Designing a minibinder against the methylmalonyl-CoA mutase large subunit

The chemical problem at this site was how to cover nonpolar surface with charged groups all around it. The target, the large subunit of methylmalonyl-CoA mutase from Bacillota (possibly just one domain), presented helical alanines and exposed aromatic rings among acidic and basic side chains. Burying nonpolar surface generally helps binding, but taking water away from a charge is costly unless it gains a partner.

Target sequence: MNKKIKVLMCCLGPETHNRGIIVVSTILKEEGMEVVYLGNTTAEDALKAATEEDVQVIGVSSLSGAHLRTGKHLIELAKQKGLDKSIAFIIGGVIPPKDIKALKDMGFFDVCVSGTRREELIAAVKGAAADVIAYDSKWF

Starting binder, 63 residues: SFESFSEESRIAVLDLFAELAQGKITFEEFLEKVRELGWTEEDLEEFFEERGSIRWKEYLKRQ

Backbone model:
Amino acid sequence: MNKKIKVLMCCLGPETHNRGIIVVSTILKEEGMEVVYLGNTTAEDALKAATEEDVQVIGVSSLSGAHLRTGKHLIELAKQKGLDKSIAFIIGGVIPPKDIKALKDMGFFDVCVSGTRREELIAAVKGAAADVIAYDSKWF
Amino acid sequence: SFESFSEESRIAVLDLFAELAQGKITFEEFLEKVRELGWTEEDLEEFFEERGSIRWKEYLKRQ
């Protein structure tokens, strides 16, 4: 594969705890991915940057408990902009187990809760990217 | 159900899915490899439907 997976890492709204998103970004870079690190941003700005940078995956770090509201807004906005089939979405951080299904139902490809192991995180991002990376499908 | 499979097994399925998307293996080869891991087609369907996979739906339409 000639092109690296490119991931945008962000927090939707003000977050005061950024160590986890920095650690995740480092793990992904060590695995040969390109990372666009935005930090605190809005859903609109994240989608704009992801389009401009030709990002396959947006990873959201959420520690505030607003993940259902901000996650829903991001996914709905992506659908309104026609980006939901060209960008895959992952969310992680402090996510109650009871909210995992709701987040996946919204359109998150995977949910990486606190304590997600390195290998599981890498596989989730690779799987999400695989879901949207264009290739010639006539090889079936 | 896919929930009964280990984390390592689920990681392996996602890695094979990435290989499939890159064209490194065919859909038939993907199915053979996941069967070797003990996954049924029903397990795969549940796994990818839970994730809202666009690419999985495209593969099914072509079968």

Every structure and outcome here came from computation, with no assay behind it. A script chose the edits and applied each set to the current lead, the best binder so far.

The first design had tyrosine in place of Phe17, aspartate in place of Glu50 and isoleucine in place of Tyr59. When these were introduced, predicted binding held about steady. Tyr17 kept the ring's contact with the target's Ala130 and Asp131 and added a hydrogen bond to Asp131, while Ile59 still touched target Phe140. Asp50 kept the salt bridge to target Lys104 without the packing, and binder Arg55 lost its hydrogen bond to the backbone of target Ile133. Gains and losses may have cancelled, and the starting design remained the current lead.

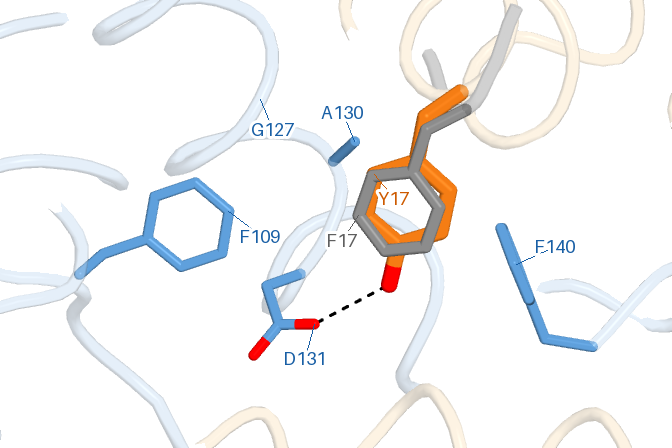
Tyrosine (orange) in place of Phe17 (gray), with target residues including Ala130 and Asp131 in blue. The close-ups each come from a single predicted structure, whose polar contacts are dashed; some don't hold up in repeat predictions, and the text doesn't count them.

With isoleucine in place of Phe17 and tyrosine in place of Leu20, the binder was expected to bind far less avidly. No reliable complex emerged. Phe17 had covered the target's Ala130 and Asp131, and Leu20 had met its Trp139, so the new shapes may have fitted that surface poorly.

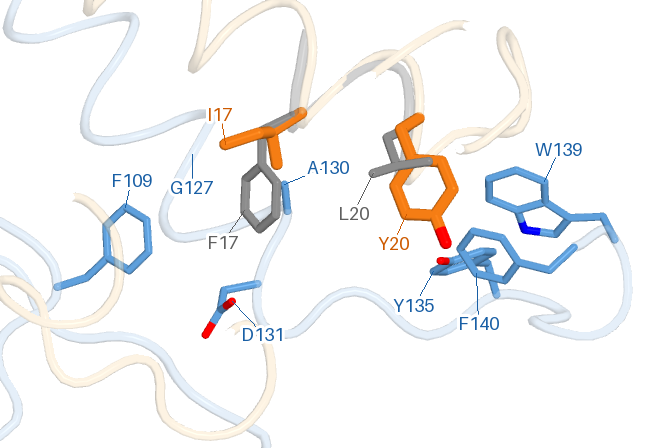
Isoleucine in place of Phe17 and tyrosine in place of Leu20, overlaid on the earlier pose near target Ala130, Asp131 and Trp139.

The design with aspartate in place of both Glu8 and Glu50 was classed as enhancing predicted affinity, and it became the current lead. Asp8 still paired with the target's Arg117 and Asp50 with its Lys104, so the contacts did not explain the gain. Shorter acids have less flexibility to lose on binding, which might have helped.

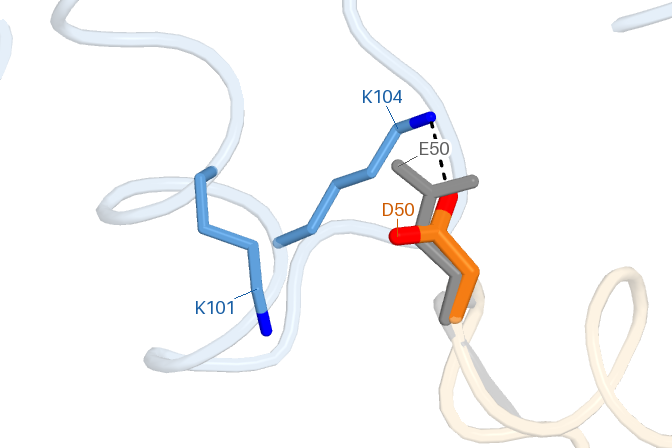
Aspartate in place of Glu50, beside target Lys101 and Lys104.

If glutamate went in place of Asp50 and proline in place of Glu58, binding was predicted to be far poorer. Glu50 kept the salt bridge to target Lys104, binder Tyr59 gained contact with target Phe140, and position 58 made no lasting contact either way. Proline lacks the backbone NH that a helix uses, so it plausibly disturbed the binder's fourth helix, although the reversal at 50 could have contributed.

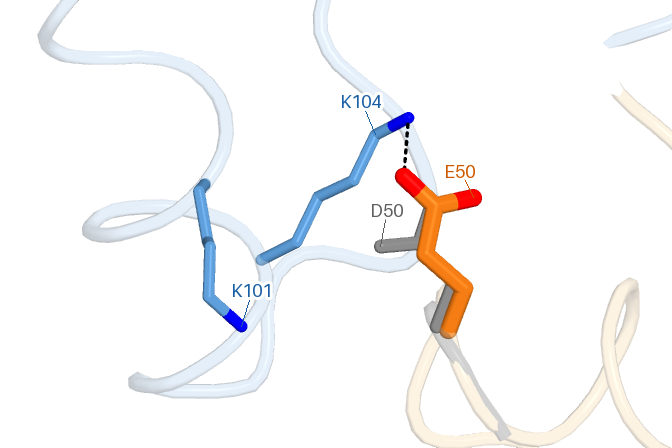
Glutamate in place of Asp50, beside target Lys101 and Lys104.

Following the introduction of phenylalanine in place of Ile11 and histidine in place of Leu14, modelled binding was greatly reduced. The binder could not be placed with confidence. Ile11 had rested against the target's Glu119, Glu120 and Ala123, and Leu14 against its Phe109 and Ala123. Rigid rings may have been too awkward for this close approach between helices.

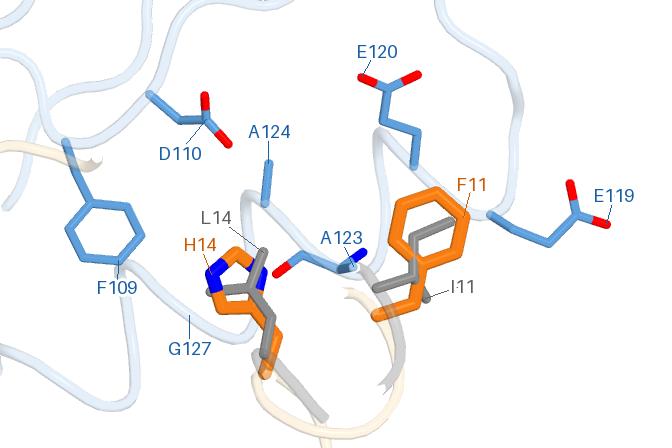
Phenylalanine in place of Ile11 and histidine in place of Leu14, facing target Phe109, Glu119, Glu120 and Ala123.

Against a design with leucine in place of Ile11, arginine in place of Asp15 and asparagine in place of Gln22, the current lead was predicted to be much the better binder. The variant had no dependable binding position. Leucine's different branching may have upset the fit around target Ala123, and Arg15 would have put a positive charge near target Lys126. Shortening Gln22, which had touched target Phe140, was another possible cause.

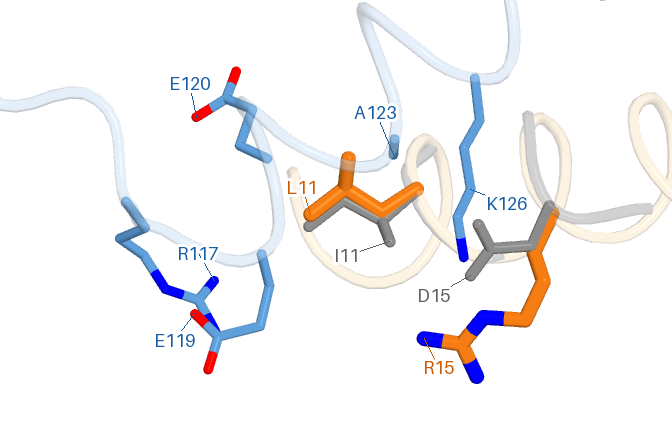
Leucine in place of Ile11 and arginine in place of Asp15, overlaid on the earlier pose near target Glu119, Ala123 and Lys126.

When histidine in place of Ile11, arginine in place of Ala18 and leucine in place of Gln22 were introduced, predicted binding declined steeply, leaving the complex uncertain. Ala18 had only grazed the target's Lys126 and Ala130, so arginine may have brought both crowding and repulsion. Replacing Ile11 again accompanied a large loss, though it was never changed alone.

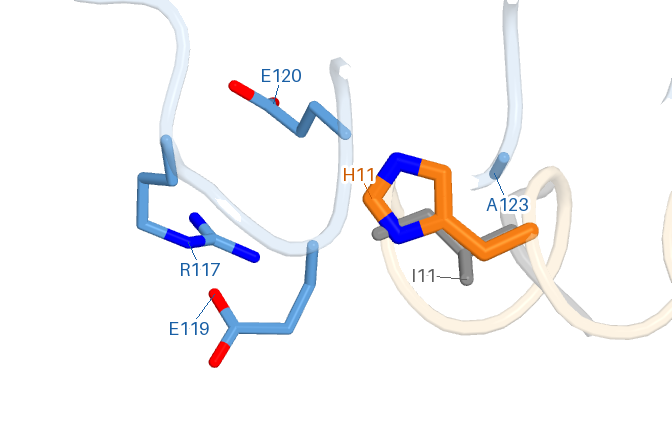
Histidine in place of Ile11, near target Arg117, Glu119, Glu120 and Ala123.

With leucine in place of Gln22 and tyrosine in place of both Arg51 and Ile54, the binder was expected to hold the target far more weakly. Its placement was unresolved. Arg51 had formed a salt bridge with target Asp110, lain against target Phe109 and hydrogen-bonded to that residue's backbone, while Ile54 had touched target Lys85. Tyrosine could offer packing in this loop, but could not replace the charge.

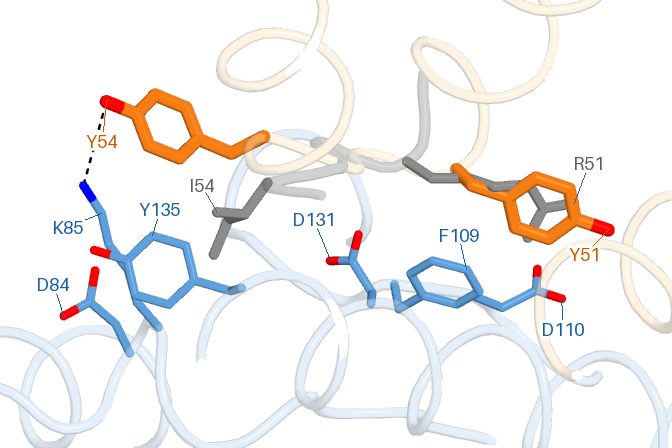
Tyrosine in place of both Arg51 and Ile54, near target Lys85, Phe109, Asp110 and Asp131.

Leucine in place of Lys24 with alanine in place of Asp50 was classed as reducing predicted affinity. Position 24 had no consistent target contact before or after. Ala50 gave up the salt bridge and merely brushed the target's Lys104 and Asp105, making the lost acid the likelier explanation.

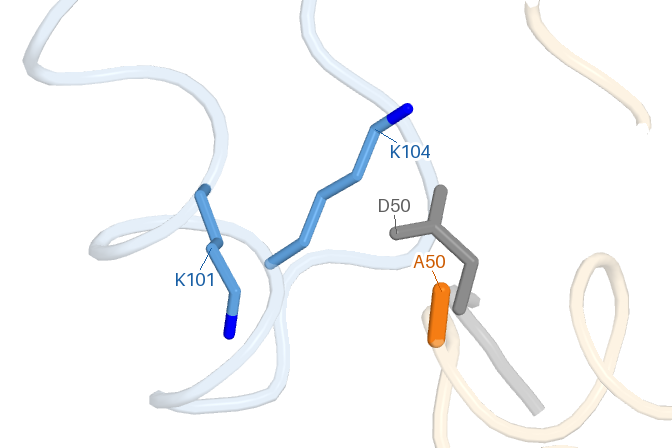
Alanine in place of Asp50, beside target Lys101 and Lys104.

If lysine went in place of Ser53 and valine in place of Arg55, binding was computed to be much poorer. There was no trustworthy complex to inspect. Ser53 and the backbone of Arg55 had hydrogen-bonded to the target's Asp131, and Arg55 had also leaned on its Ala134. A longer residue at 53 and a short, branched one at 55 may have disrupted that arrangement.

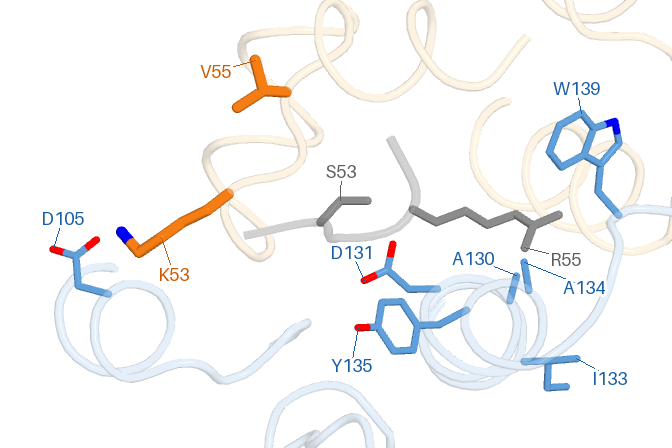
Valine in place of Arg55 and lysine in place of Ser53, overlaid on the earlier pose near target Asp131 and Ala134.

After alanine was put in place of Gly23 and tyrosine in place of Arg51, predicted binding was sharply reduced, with no convincing bound arrangement. The positive partner for target Asp110 was missing again. Gly23 had made no regular target contact, but glycine allows turns that alanine resists, so the binder's fold might also have suffered.

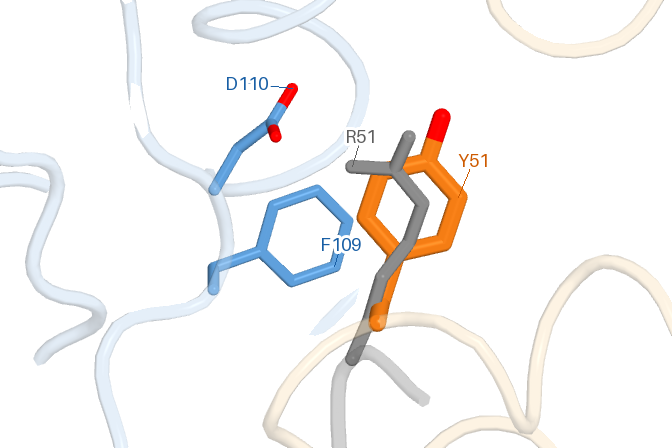
Tyrosine in place of Arg51, beside target Phe109 and Asp110.

Compared with a design carrying leucine in place of Asp15 and isoleucine in place of Arg51, the current lead remained the better predicted binder by a wide margin. Leu15 settled against target Ala123, Ile51 still touched target Phe109, and binder Arg55 and Tyr59 gained packing. However, position 51 lost its salt bridge to target Asp110 and its hydrogen bond to the Phe109 backbone, and binder Glu7 lost its salt bridge to target Arg117. Extra packing apparently could not make up for those polar pairings.

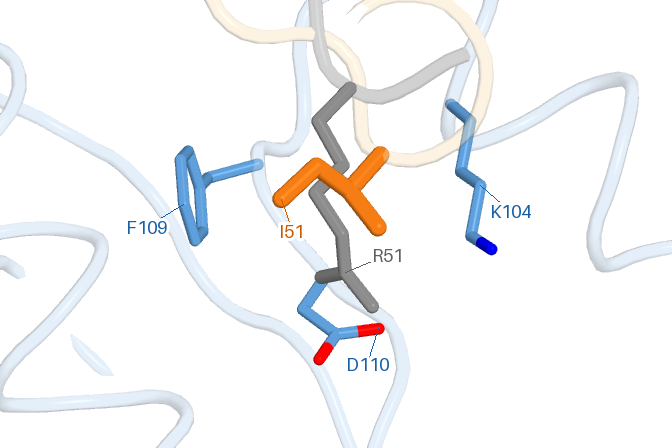
Isoleucine in place of Arg51, near target Lys104, Phe109 and Asp110.

When serine in place of Ala21 and leucine in place of Arg51 were introduced, modelled binding declined heavily, and no credible complex formed. Leucine, like tyrosine and isoleucine, offered target Asp110 no countercharge. Serine also put a hydroxyl where Ala21 had met the methyl group of target Ala130, so either edit could have hurt.

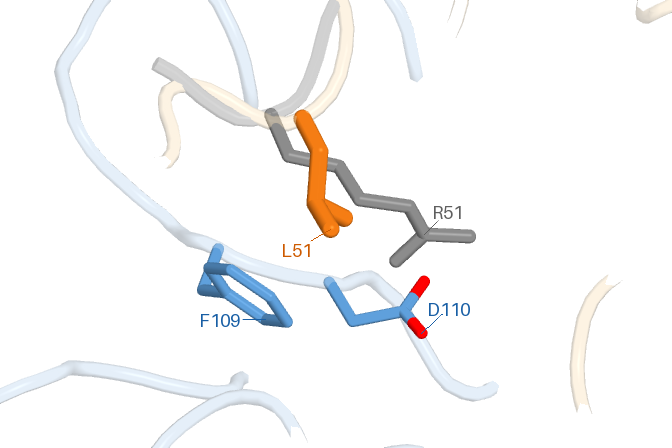
Leucine in place of Arg51, overlaid on the earlier pose beside target Phe109 and Asp110.

With tyrosine in place of Phe17, lysine in place of Arg51 and isoleucine in place of Tyr59, the binder was expected to bind more avidly, and it became the current lead. Lys51 lost the backbone hydrogen bond but kept the contact with target Phe109 and the salt bridge to target Asp110, suggesting that charge was what mattered there. Tyr17 hydrogen-bonded to target Asp131. Ile59 nestled against the target's Ala134, Tyr135 and Phe140, whereas Tyr59 in the preceding lead had made no persistent contact.

Elsewhere, binder Asp15 paired with target Lys126, and binder Leu20 and Ala21 reached target Phe140 and Ile133, respectively. Binder Leu14 left target Phe109, and the backbones of binder Ile54 and Arg55 lost their hydrogen bonds to target Asp131. Tyr17 and Ile59 had brought no net gain in the first design, but the background differed, so Lys51 could not take sole credit.

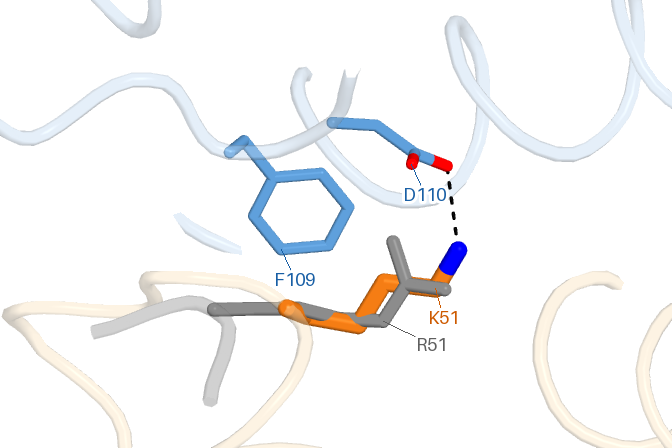
Lysine in place of Arg51, beside target Phe109 and Asp110.

Asparagine in place of Glu7 with isoleucine in place of Arg55 was classed as strongly reducing predicted affinity. Asn7 exchanged a like-charge approach to target Glu120 for a hydrogen bond, which looked favorable. By now, though, Arg55 formed a salt bridge with target Asp131 and hydrogen bonds to the target backbone at Asp84, Lys85 and Ile87. Isoleucine kept only some of its packing, and binder Glu58, Ile59 and Arg62 lost contacts with target Tyr135. Arginine had probably been anchoring the fourth helix.

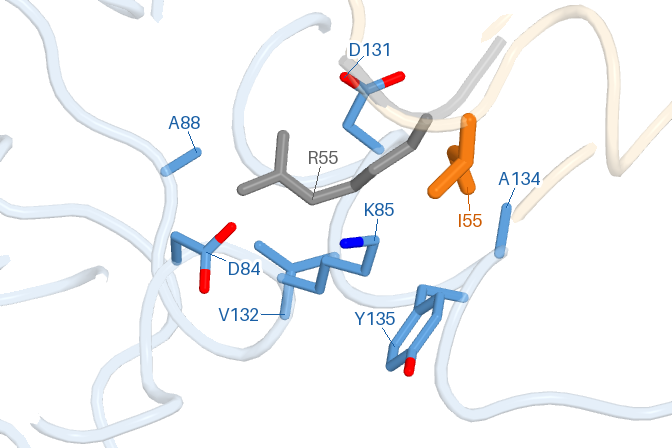
Isoleucine in place of Arg55, among target Asp84, Lys85, Asp131 and Tyr135.

If tryptophan went in place of Gly52, valine in place of Arg55 and aspartate in place of Ile59, binding was predicted to be far poorer. No clear binding mode remained, and each edit was suspect. Tryptophan added bulk where glycine had skimmed the target's Gly107 to Phe109 loop, valine removed arginine's polar network, and aspartate brought charge to a largely nonpolar patch.

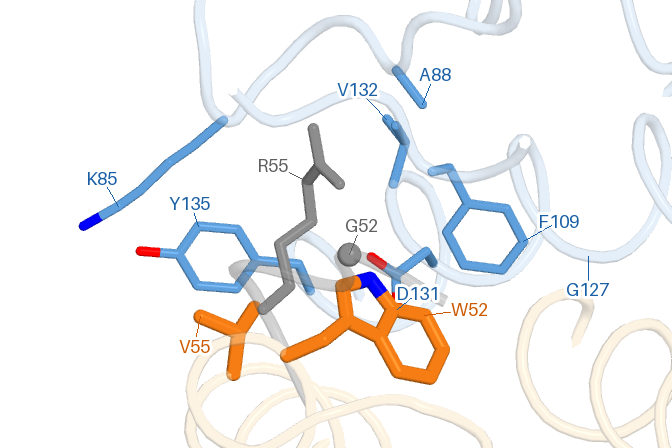
Valine in place of Arg55 and tryptophan in place of Gly52, overlaid on the earlier pose near target Lys85, Phe109 and Asp131.

Following the introduction of serine in place of Ile54 and asparagine in place of Gln63, predicted binding was enhanced, and both edits were kept. Ile54 had lain against the target's Asp84 and Lys85. Ser54 instead hydrogen-bonded to target Asp131, while binder Ser53 let go of that residue and of target Phe109. Binder Gly52 gained backbone-to-backbone hydrogen bonds with target Phe108 and Phe109, and binder Ala18 met target Lys126. Asn63 touched target Phe140 as glutamine had. A better-seated loop was a plausible explanation, though neither edit was tested alone.

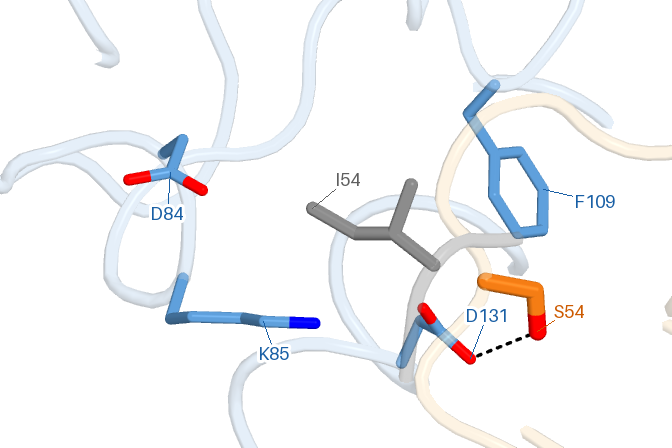
Serine in place of Ile54, near target Asp84, Lys85, Phe109 and Asp131.

That design was the best overall, with a confidently modelled interface and far better predicted binding than the start. It carried Asp8, Tyr17, Asp50, Lys51, Ser54, Ile59 and Asn63.

Final sequence: SFESFSEDSRIAVLDLYAELAQGKITFEEFLEKVRELGWTEEDLEEFFEDKGSSRWKEILKRN

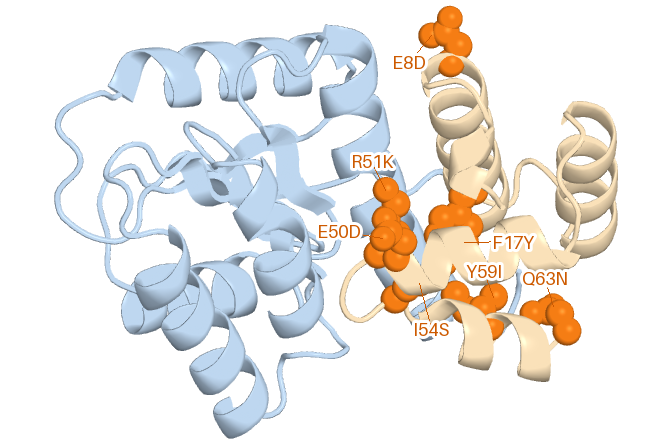
The whole final complex, with the target pale blue, the binder pale orange and the side chains that differ from the start as orange spheres.

Because edits always came in groups, the preferences at single positions were inferences. Along the binder's first helix, the predictions favored aliphatic Ile11 and Leu14 over target Ala123, an aromatic ring at 17 over target Ala130 and Asp131, and small residues at 18 and 21. Around that strip they favored aspartates at 8, 15 and 50, facing the target's Arg117, Lys126 and Lys104, respectively.

In the binder's loop and fourth helix, they favored a long, positive side chain at 51 for target Asp110, glycine at 52 for a close backbone approach, serine at 54 for target Asp131, arginine at 55 to link that acid with the target backbone, and isoleucine at 59 against target Ala134 and Tyr135. They argued against rings at binder positions 11 and 14, positive charge near target Lys126, proline in the fourth helix and, most consistently, uncharged replacements at binder positions 51 and 55.